# Tuning a minibinder against a Trichoderma CCHC-type domain-containing protein

The target is a CCHC-type domain-containing protein from Trichoderma, possibly just one domain of it.

Target sequence: MTTVLEMVDAIDTWFQSYKTTAFLVLSREYESLTLEGCTDVADYVEKLLTVRRKIEQLDESCKIGEAHFINKFLTGLGGNYEDFLVIFNMNHSLIPEYKDGKIIKRGVTLFEAVEAARLHESIHKSRQAKLGVISMRSRETCSNCHKPGHQQQGCWFLHPELRTEASKRRRRRMQTRMQTRAF

Starting minibinder: MKMSKKERKDLKAAFAIFAALFEDLPPDEAFEYFFELLKIMDPDEAMEFFRLLKKYLRALDNGDDDDDEEEKEELKGKLKKFWKKFQKRLKKRQ

Computed backbone of the complex, before any changes:
């Protein structure tokens, strides 16, 4: 006859082993997440936050420091963000800066890092749309609309949300100037 | 995952009690079915499920206190919600 105490003990024993396995699997997922594997920066950070939460729920010792998390986010943006990272690191610090034992510059927040990356993404997507149109005209046609310059995933007839030029226009001028002013 | 014969027996007993809440889950098959559920749970779902299951088992052991009966019914409801959610996910995978 199995008692309630024995059942609870068996659950607890098994669950410790589960938590150890889950930590290893989730840690590999966390380390492997990059922007390249995601739709956009918002999707990337949402997936990172989700995996972070799952890791941190396993045990108190699994807490990920905020500076380490922001560093992981920035590192996973990839090679298209190298110029962005140079500028970002000139203007921000992942950890607080001190003079005479007092904070003179606070550490950057995740919100600030994400918003800066999303702004850079907006400019990059505008450049990709221009280059993609030229390239697709010369090489391939869309299987849906039969026009060159995009594949089916970029087809405006299938994806009307790609027609919104106003958001691109508001950002173009500002980003060009930031590239020359970020120090 | 390596389990002793005793650990396996005790887990089977726990899952049989959970299975008794449902007409459509045979107690003798419940343990193997829960391995399939664990493949589709994420860690926060698994932690919450086992927290609720342990609370329910302890409530059963504490006997006939009126406060325990209200707690038992609340816990049954929460466990049934988990079962329905996971049952839908398992059917999609078939």
């Amino acid at each position: 006859m199995t008692t309630v105490l024995e059942m609870v003990d068996a659950i607890d024993t098994w669950f410790q082993s589960y938590k150890t396995t889950a930590f290893l699997v989730l840690s590999r997922e966390y380390e492997s997440l990059t922007l390249e594997g995601c739709t956009d920066v918002a999707d990337y950070v949402e997936k990172l936050l989700t995996v972070r939460r799952k890791i941190e729920q396993l045990d108190e010792s699994c807490k990920i420091g905020e500076a380490h998390f922001i560093n992981k986010f920035l590192t996973g943006l990839g090679g298209n963000y190298e110029d962005f990272l140079v500028i970002f690191n000139m203007n921000h610090s992942l950890i607080p800066e001190y003079k005479d034992g007092k904070i003179i510059k606070r550490g950057v927040t995740l919100f600030e890092a994400v918003e800066a990356a999303r702004l850079h993404e907006s400019i990059h997507k505008s450049r990709q749309a221009k280059l993609g149109v030229i390239s697709m005209r010369s090489r391939e046609t869309c299987s849906n609309c039969h026009k060159p310059g995009h594949q089916q995933q970029g087809c405006w007839f299938l994806h009307p949300e790609l027609r919104t030029e106003a958001s691109k226009r508001r950002r173009r001028r500002m980003q060009t100037r930031m590239q020359t002013r970020a120090f | 995952m390596k389990m002793s014969k005793k650990e396996r027996k005790d887990l089977k007993a726990a899952f049989a009690i959970f299975a008794a809440l449902f007409e459509d889950l045979p107690p003798d098959e419940a343990f193997e079915y829960f391995f399939e559920l664990l493949k589709i749970m994420d860690p926060d779902e698994a932690m919450e499920f086992f927290r609720l299951l342990k609370k329910y088992l302890r409530a059963l052991d504490n006997g006939d206190d009126d406060d325990d009966e209200e707690e038992k019914e609340e816990l049954k409801g929460k466990l049934k919600k988990f079962w329905k959610k996971f049952q839908k996910r398992l059917k999609k995978r078939q």

All structures and binding changes here are computational predictions, unconfirmed by experiment.

Round 1. E7D shortens a binder glutamate that grazes the target's Ala10 and Thr13, while L57F enlarges a leucine resting on target Met7. The pair is computed to be strongly unfavorable, so the starting design remains the parent. No reliable binding pose emerges. The ring may crowd Met7, but either substitution could be responsible.

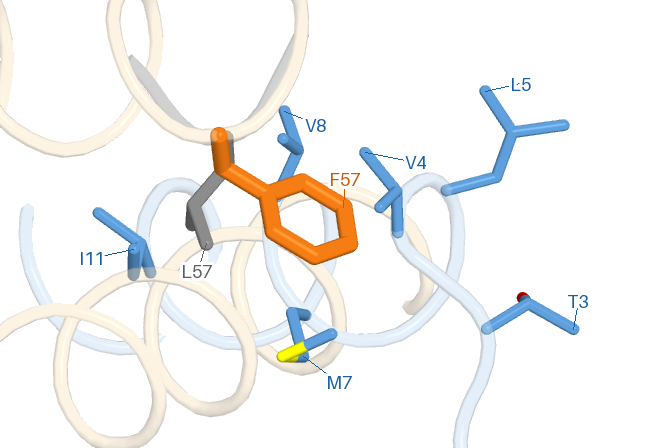
L57F overlaid on the parent's pose near target Val4, Met7 and Val8, with the old side chain gray, the new one orange and target residues blue. These views use one predicted model apiece and draw its polar contacts as dashes; the description keeps to bonds found in a majority of the models.

Round 2. F35K puts lysine in place of a phenylalanine in binder helix 2 that has no lasting target contact. The change is computed to be strongly unfavorable and is dropped. The binder no longer docks convincingly, which the contacts do not explain.

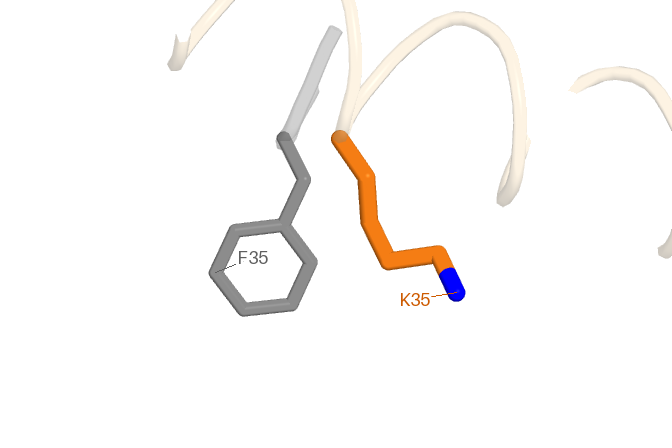
F35K overlaid on the parent's pose, with no target residue near enough to show.

Round 3. F35K is paired with F50Y, in helix 3, where Phe50 sits against target Ile11, Trp14 and Phe15. Together they are computed to be favorable and give the new parent. Tyr50 stays on Ile11 and Phe15 and hydrogen-bonds to target Asp12. Lys35 brushes Trp14, and binder Phe15 and Phe31 now pack there too. Since F35K alone fared badly, the tyrosine seems to make the difference, perhaps because a polar tip suits the edge of this hydrophobic patch.

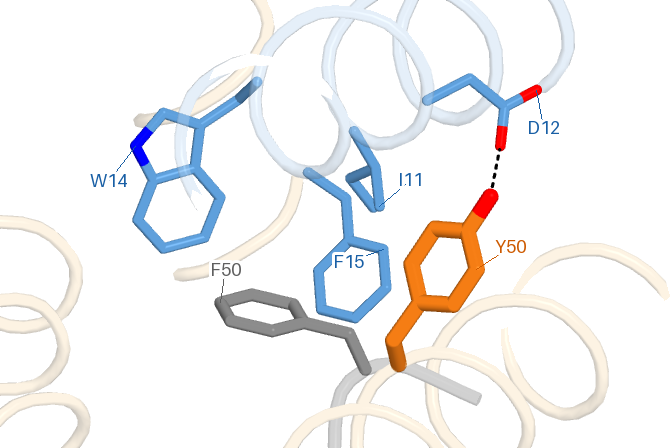
F50Y with target Ile11, Asp12, Trp14 and Phe15.

Round 4. A14M lengthens an alanine in binder helix 1 that lies against target Met7 and Ile11. It is computed to be highly unfavorable, and alanine stays. No dependable pose is found, probably because the helices sit too close to admit a longer side chain.

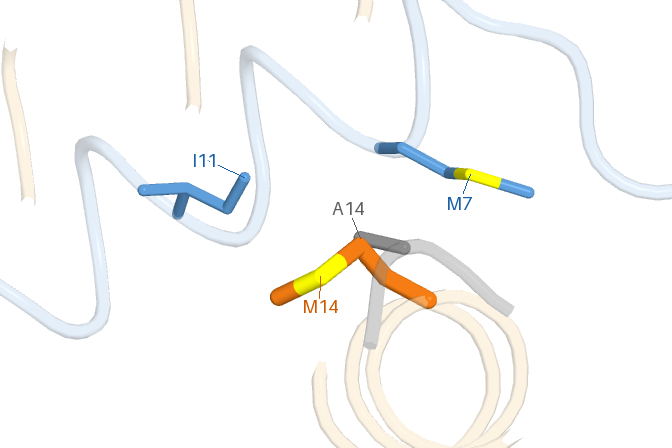
A14M with target Met7 and Ile11.

Round 5. K2H and F82L alter binder residues with no persistent target contact, and R58I replaces an arginine touching target Val8. The trio is computed to be favorable, and all three carry forward. Ile58 also meets Val8, His2 and Leu82 stay clear of the target, and binder Phe15 leaves Trp14. Isoleucine is a plausible nonpolar partner for valine, though its contribution is not isolated.

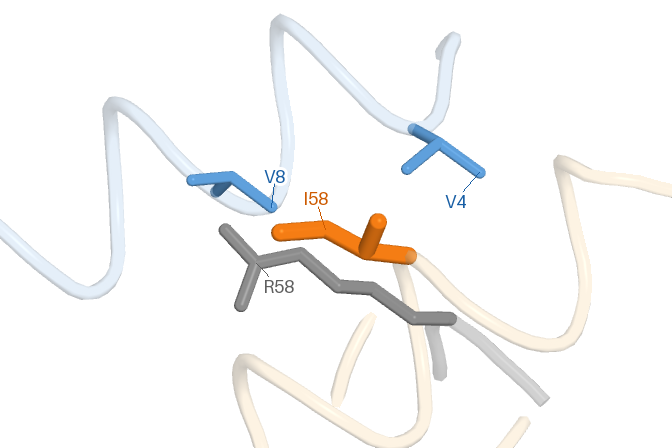
R58I with target Val4 and Val8.

Round 6. L11W, D44Y and K54Y bring in three aromatic side chains. Binder Leu11 packs against target Ala10, Ile11 and Trp14. Asp44 touches Gln57 and makes a backbone hydrogen bond to it, and Lys54 lies on Val8 and forms a salt bridge with Asp12. Computed to be very unfavorable, the set is discarded. It yields no credible pose, possibly through crowding, loss of the salt bridge or both.

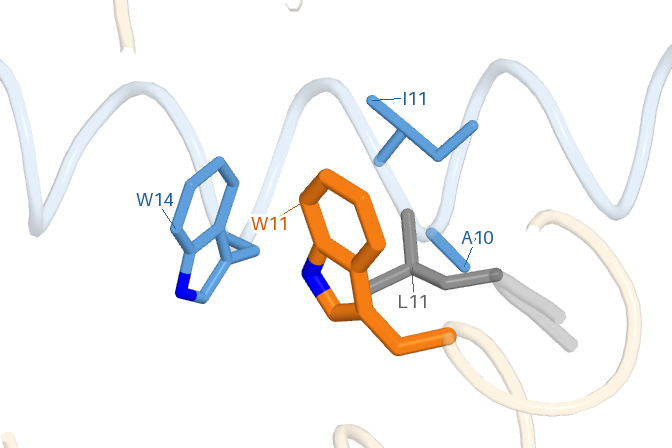
L11W with target Ala10, Ile11 and Trp14.

Round 7. K6E reverses the charge of a binder lysine paired with target Glu6. Y50A removes the ring contacting Ile11, Asp12 and Phe15, and L53I reshapes a leucine on Ile11. The combination is computed to be strongly unfavorable, and the parent stands. Docking becomes uncertain. Repulsion from Glu6 and a cavity at position 50 are both reasonable suspects.

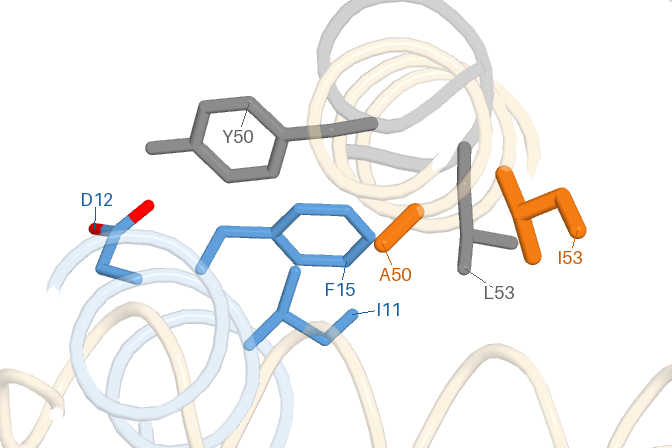
Y50A and L53I overlaid on the parent's pose near target Ile11, Asp12 and Phe15.

Round 8. M1S replaces the binder methionine on target Trp14 and Ser17, K9E changes a lysine skimming target Met1 and Thr2, and L11A trims the leucine on Ala10, Ile11 and Trp14. The result is computed to be markedly unfavorable, so none is kept. Ser1 and Glu9 hold no contacts, Ala11 only brushes Ala10, and Asp44 leaves Gln57. New contacts form elsewhere, but probably cannot replace the hydrophobic cover lost from Trp14.

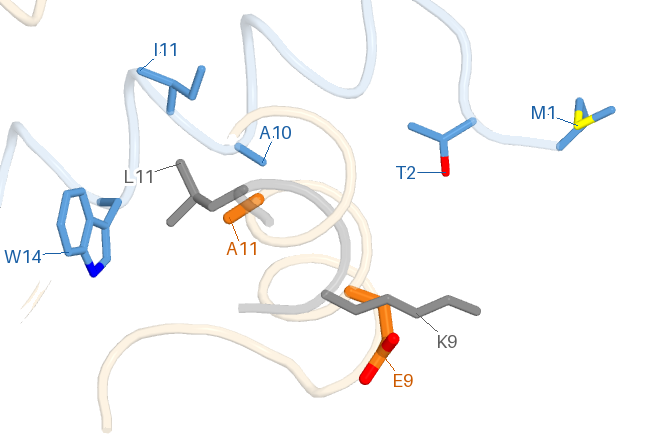
L11A and K9E with target Met1, Thr2, Ala10, Ile11 and Trp14.

Round 9. A14Y places a ring where the binder's alanine meets target Met7 and Ile11. This is computed to be strongly unfavorable, leaving the parent unchanged. As with methionine, no trustworthy pose appears. Two differently shaped side chains giving the same result suggest that space is the limit.

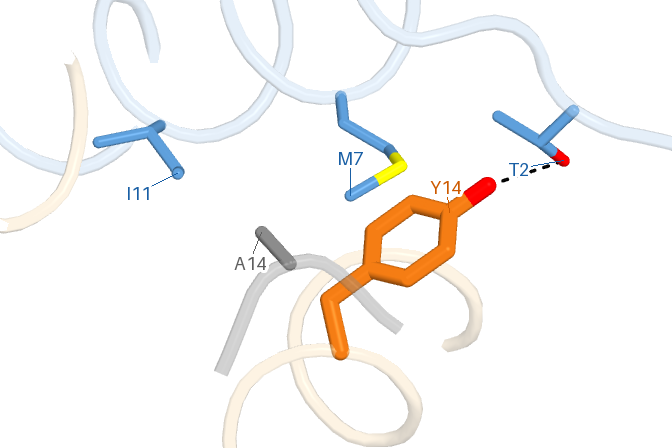
A14Y with target Thr2, Met7 and Ile11.

Round 10. K54N swaps the binder lysine that touches target Val8 and pairs with Asp12 for a shorter, neutral residue. The substitution is computed to be highly unfavorable and is set aside. The model cannot place the binder with confidence. Lysine probably does two jobs here, packing with its carbon chain and pairing with its charged tip, and asparagine is poorly suited to either.

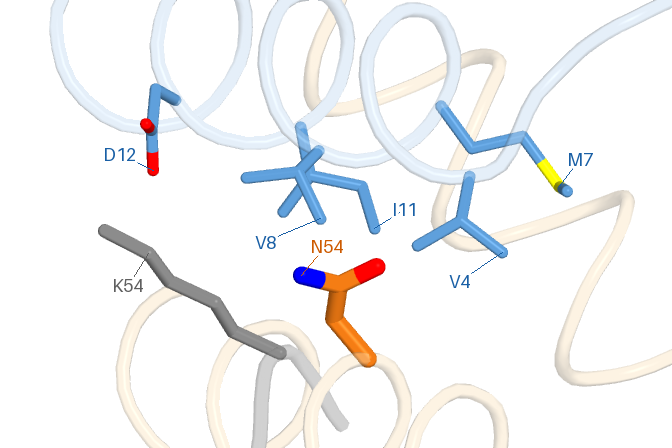
K54N overlaid on the parent's pose near target Val8, Ile11 and Asp12.

Round 11. M47L changes a methionine in binder helix 3 that leans on target Lys19. Leucine is computed to be favorable and joins the parent. It keeps Lys19 and adds target Tyr18 and Leu58, while binder Lys54 gains Ile11 and Ala14 loses it. The branched, less flexible side chain probably fills this hollow more snugly.

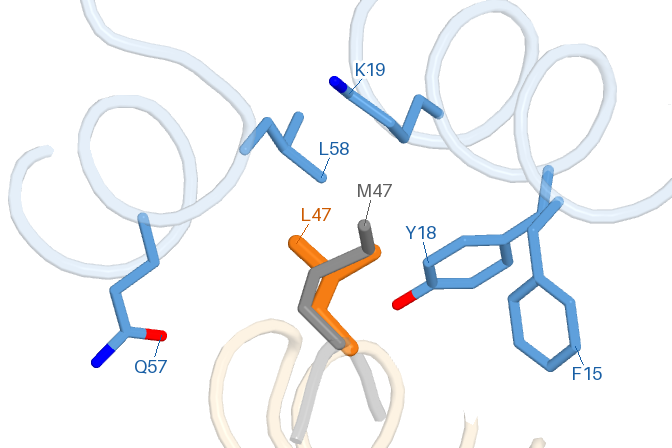
M47L with target Phe15, Tyr18, Lys19, Gln57 and Leu58.

Round 12. F31L shrinks a binder ring on target Trp14, and Y50F removes the hydroxyl from the tyrosine that contacts Ile11 and Phe15 and bonds to Asp12. The two are computed to be strongly unfavorable, and neither is retained. The pose shifts: Leu31 still reaches Trp14, but Phe50 moves to Trp14, Phe15 and Tyr18. This echoes round 2, where Lys35 with Phe50 also fared badly, although F31L may contribute.

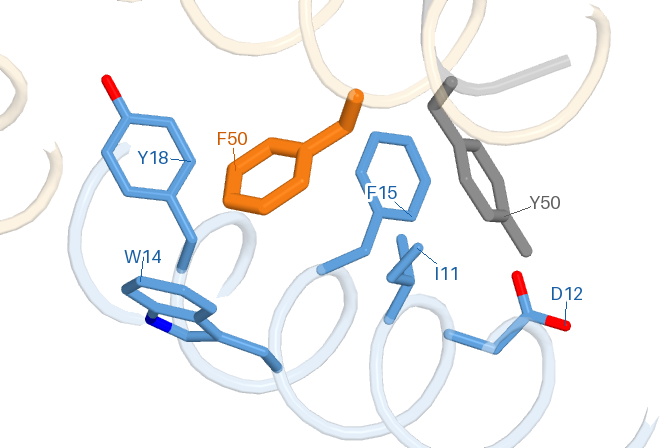
Y50F with target Ile11, Asp12, Trp14, Phe15 and Tyr18.

Round 13. L11I alters the binder leucine on target Ala10, Ile11 and Trp14. K35E reverses a lysine now resting on Trp14, and D44V replaces the aspartate hydrogen-bonded to Gln57. The group is computed to be unfavorable and goes no further. The new isoleucine misses target Ile11, Glu35 leaves Trp14, and Val44 touches Gln57 without hydrogen bonds. Any of these losses might matter.

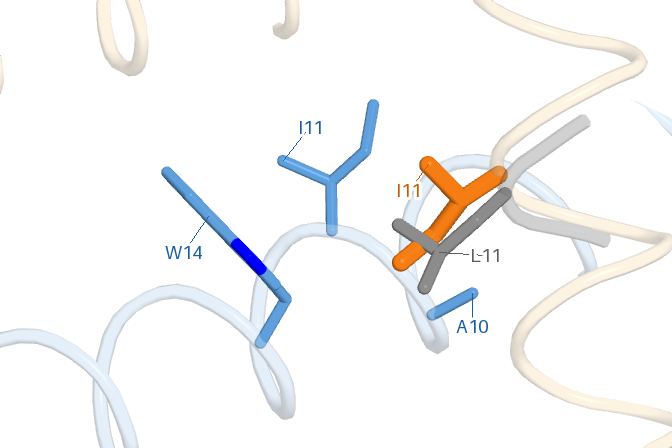
L11I with target Ala10, Ile11 and Trp14.

Round 14. D10T replaces a binder aspartate that hydrogen-bonds to target Thr2 and sits near the like-charged Glu6. The swap is computed to be unfavorable, so aspartate remains. Thr10 touches Thr2, Glu6, Met7 and Ala10, but the hydrogen bond disappears, as does the salt bridge from binder Lys6 to Glu6. Those polar links appear to be worth more than relieving the repulsion.

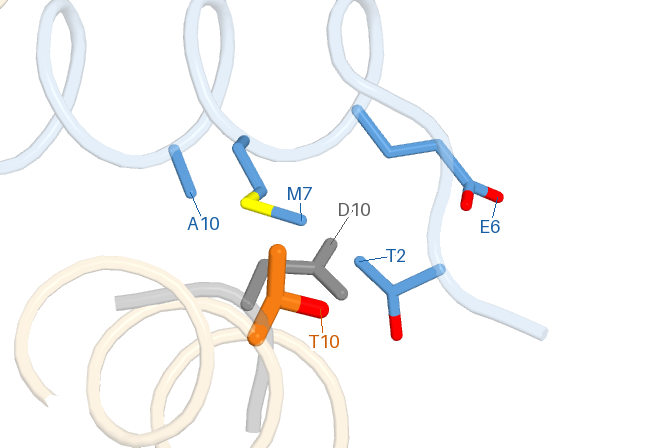
D10T with target Thr2, Glu6, Met7 and Ala10.

Round 15. A46S adds a hydroxyl to the binder alanine against target Tyr18, and L57V shortens the leucine on Met7. This pairing is computed to be very unfavorable and is rejected. Ser46 gains a hydrogen bond to Tyr18 and Val57 still reaches Met7. However, binder Leu47 trades Tyr18 for Phe15, Phe34 leaves Phe15, and Asp42 loses its salt bridge to target Arg53. The new bond apparently cannot offset the rearrangement.

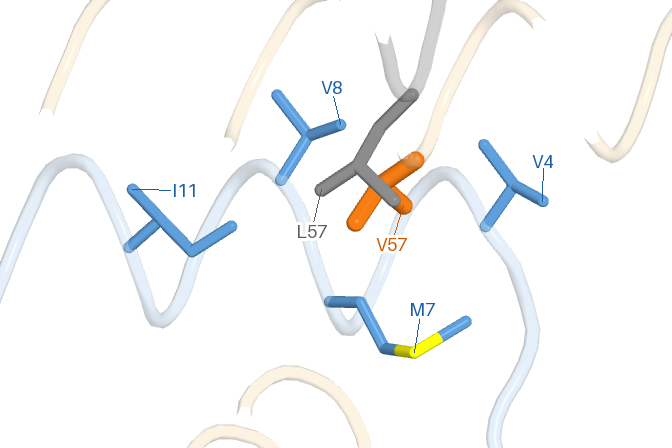
L57V with target Val4, Met7, Val8 and Ile11.

Round 16. D44A cuts back the binder aspartate that meets target Gln57 through packing and both backbone and side-chain hydrogen bonds. Alanine is computed to be favorable and enters the parent. The packing and backbone bond survive, so the side-chain bond seems dispensable. A small residue may preserve the backbone's approach while avoiding the cost of partly burying a charge.

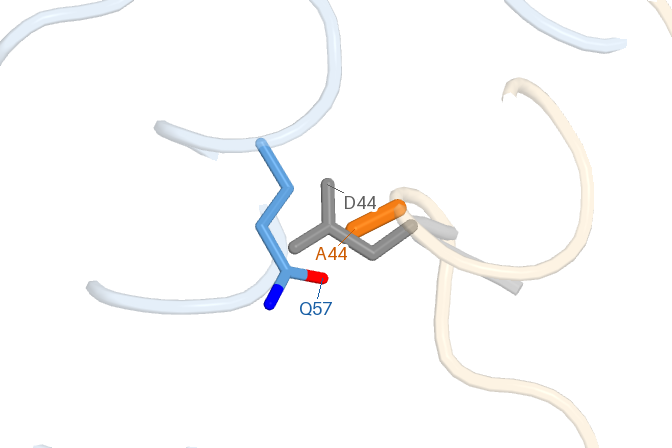
D44A with target Gln57.

Round 17. L11Y enlarges the binder leucine on target Ala10, Ile11 and Trp14, while F34L removes a ring lying on Trp14 and Phe15. Their joint effect is computed to be strongly unfavorable, and the parent is retained. Tyr11 touches only Trp14, Leu34 holds no contact, and binder Phe31 and Lys35 also leave Trp14. The hydrophobic cluster around that tryptophan seems to come apart.

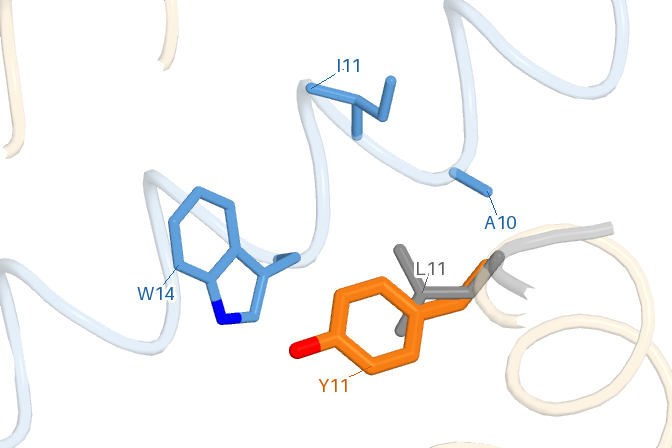
L11Y with target Ala10, Ile11 and Trp14.

Round 18. Y50E puts an acid in place of the binder tyrosine that packs on target Ile11 and Phe15 and bonds to Asp12. It is computed to be roughly neutral, and tyrosine stays. Glu50 keeps Phe15 but loses the hydrogen bond and brings a negative charge near Asp12. The contacts do not explain this tolerance, which suggests that neither the ring nor its hydrogen bond is essential.

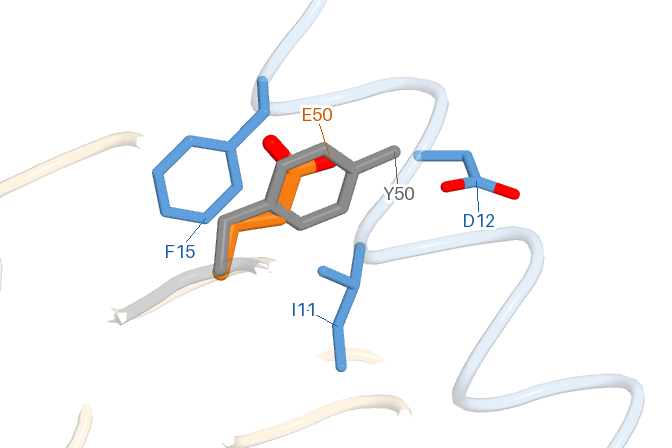
Y50E with target Ile11, Asp12 and Phe15.

The best design is the parent from round 16, carrying K2H, F35K, D44A, M47L, F50Y, R58I and F82L. It is computed to be far more favorable than the start, with a confidently modelled interface.

Final sequence: MHMSKKERKDLKAAFAIFAALFEDLPPDEAFEYFKELLKIMDPAEALEFYRLLKKYLIALDNGDDDDDEEEKEELKGKLKKLWKKFQKRLKKRQ

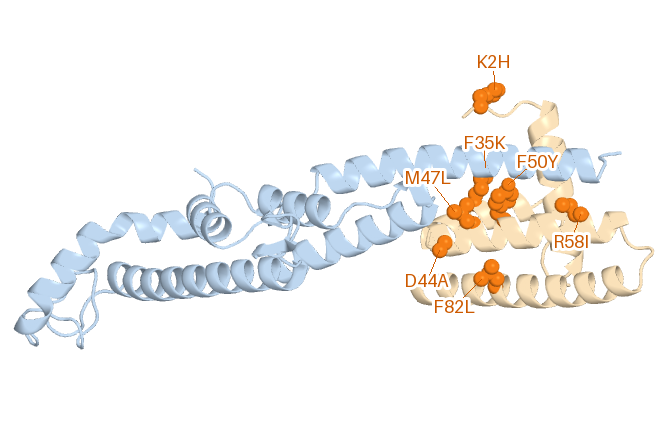
The final complex, with the target pale blue, the binder pale orange and the substituted side chains as orange spheres.

For this target, the predictions favor close hydrophobic packing along Met7, Ile11, Trp14, Phe15 and Tyr18. On the binder, that means a small residue at 14 and leucine at 47, both supported by single substitutions. Leu11, Phe31, Phe34 and Leu57 also look worth keeping, though they were only changed in combinations.

Around that core, the models prefer Lys54 paired with target Asp12, Asp10 bonded to Thr2, and alanine at 44, where the backbone bonds to Gln57. Lys6 opposite Glu6 probably helps too. Position 50 appears to suit a sizeable side chain with a polar tip, either tyrosine or glutamate, at least when Lys35 is present.

The predictions argue against bulk at 14, a short neutral residue at 54 and changes that loosen the packing around target Trp14. An extra hydrogen bond or one less charge clash is not expected to help if neighboring contacts are lost in exchange.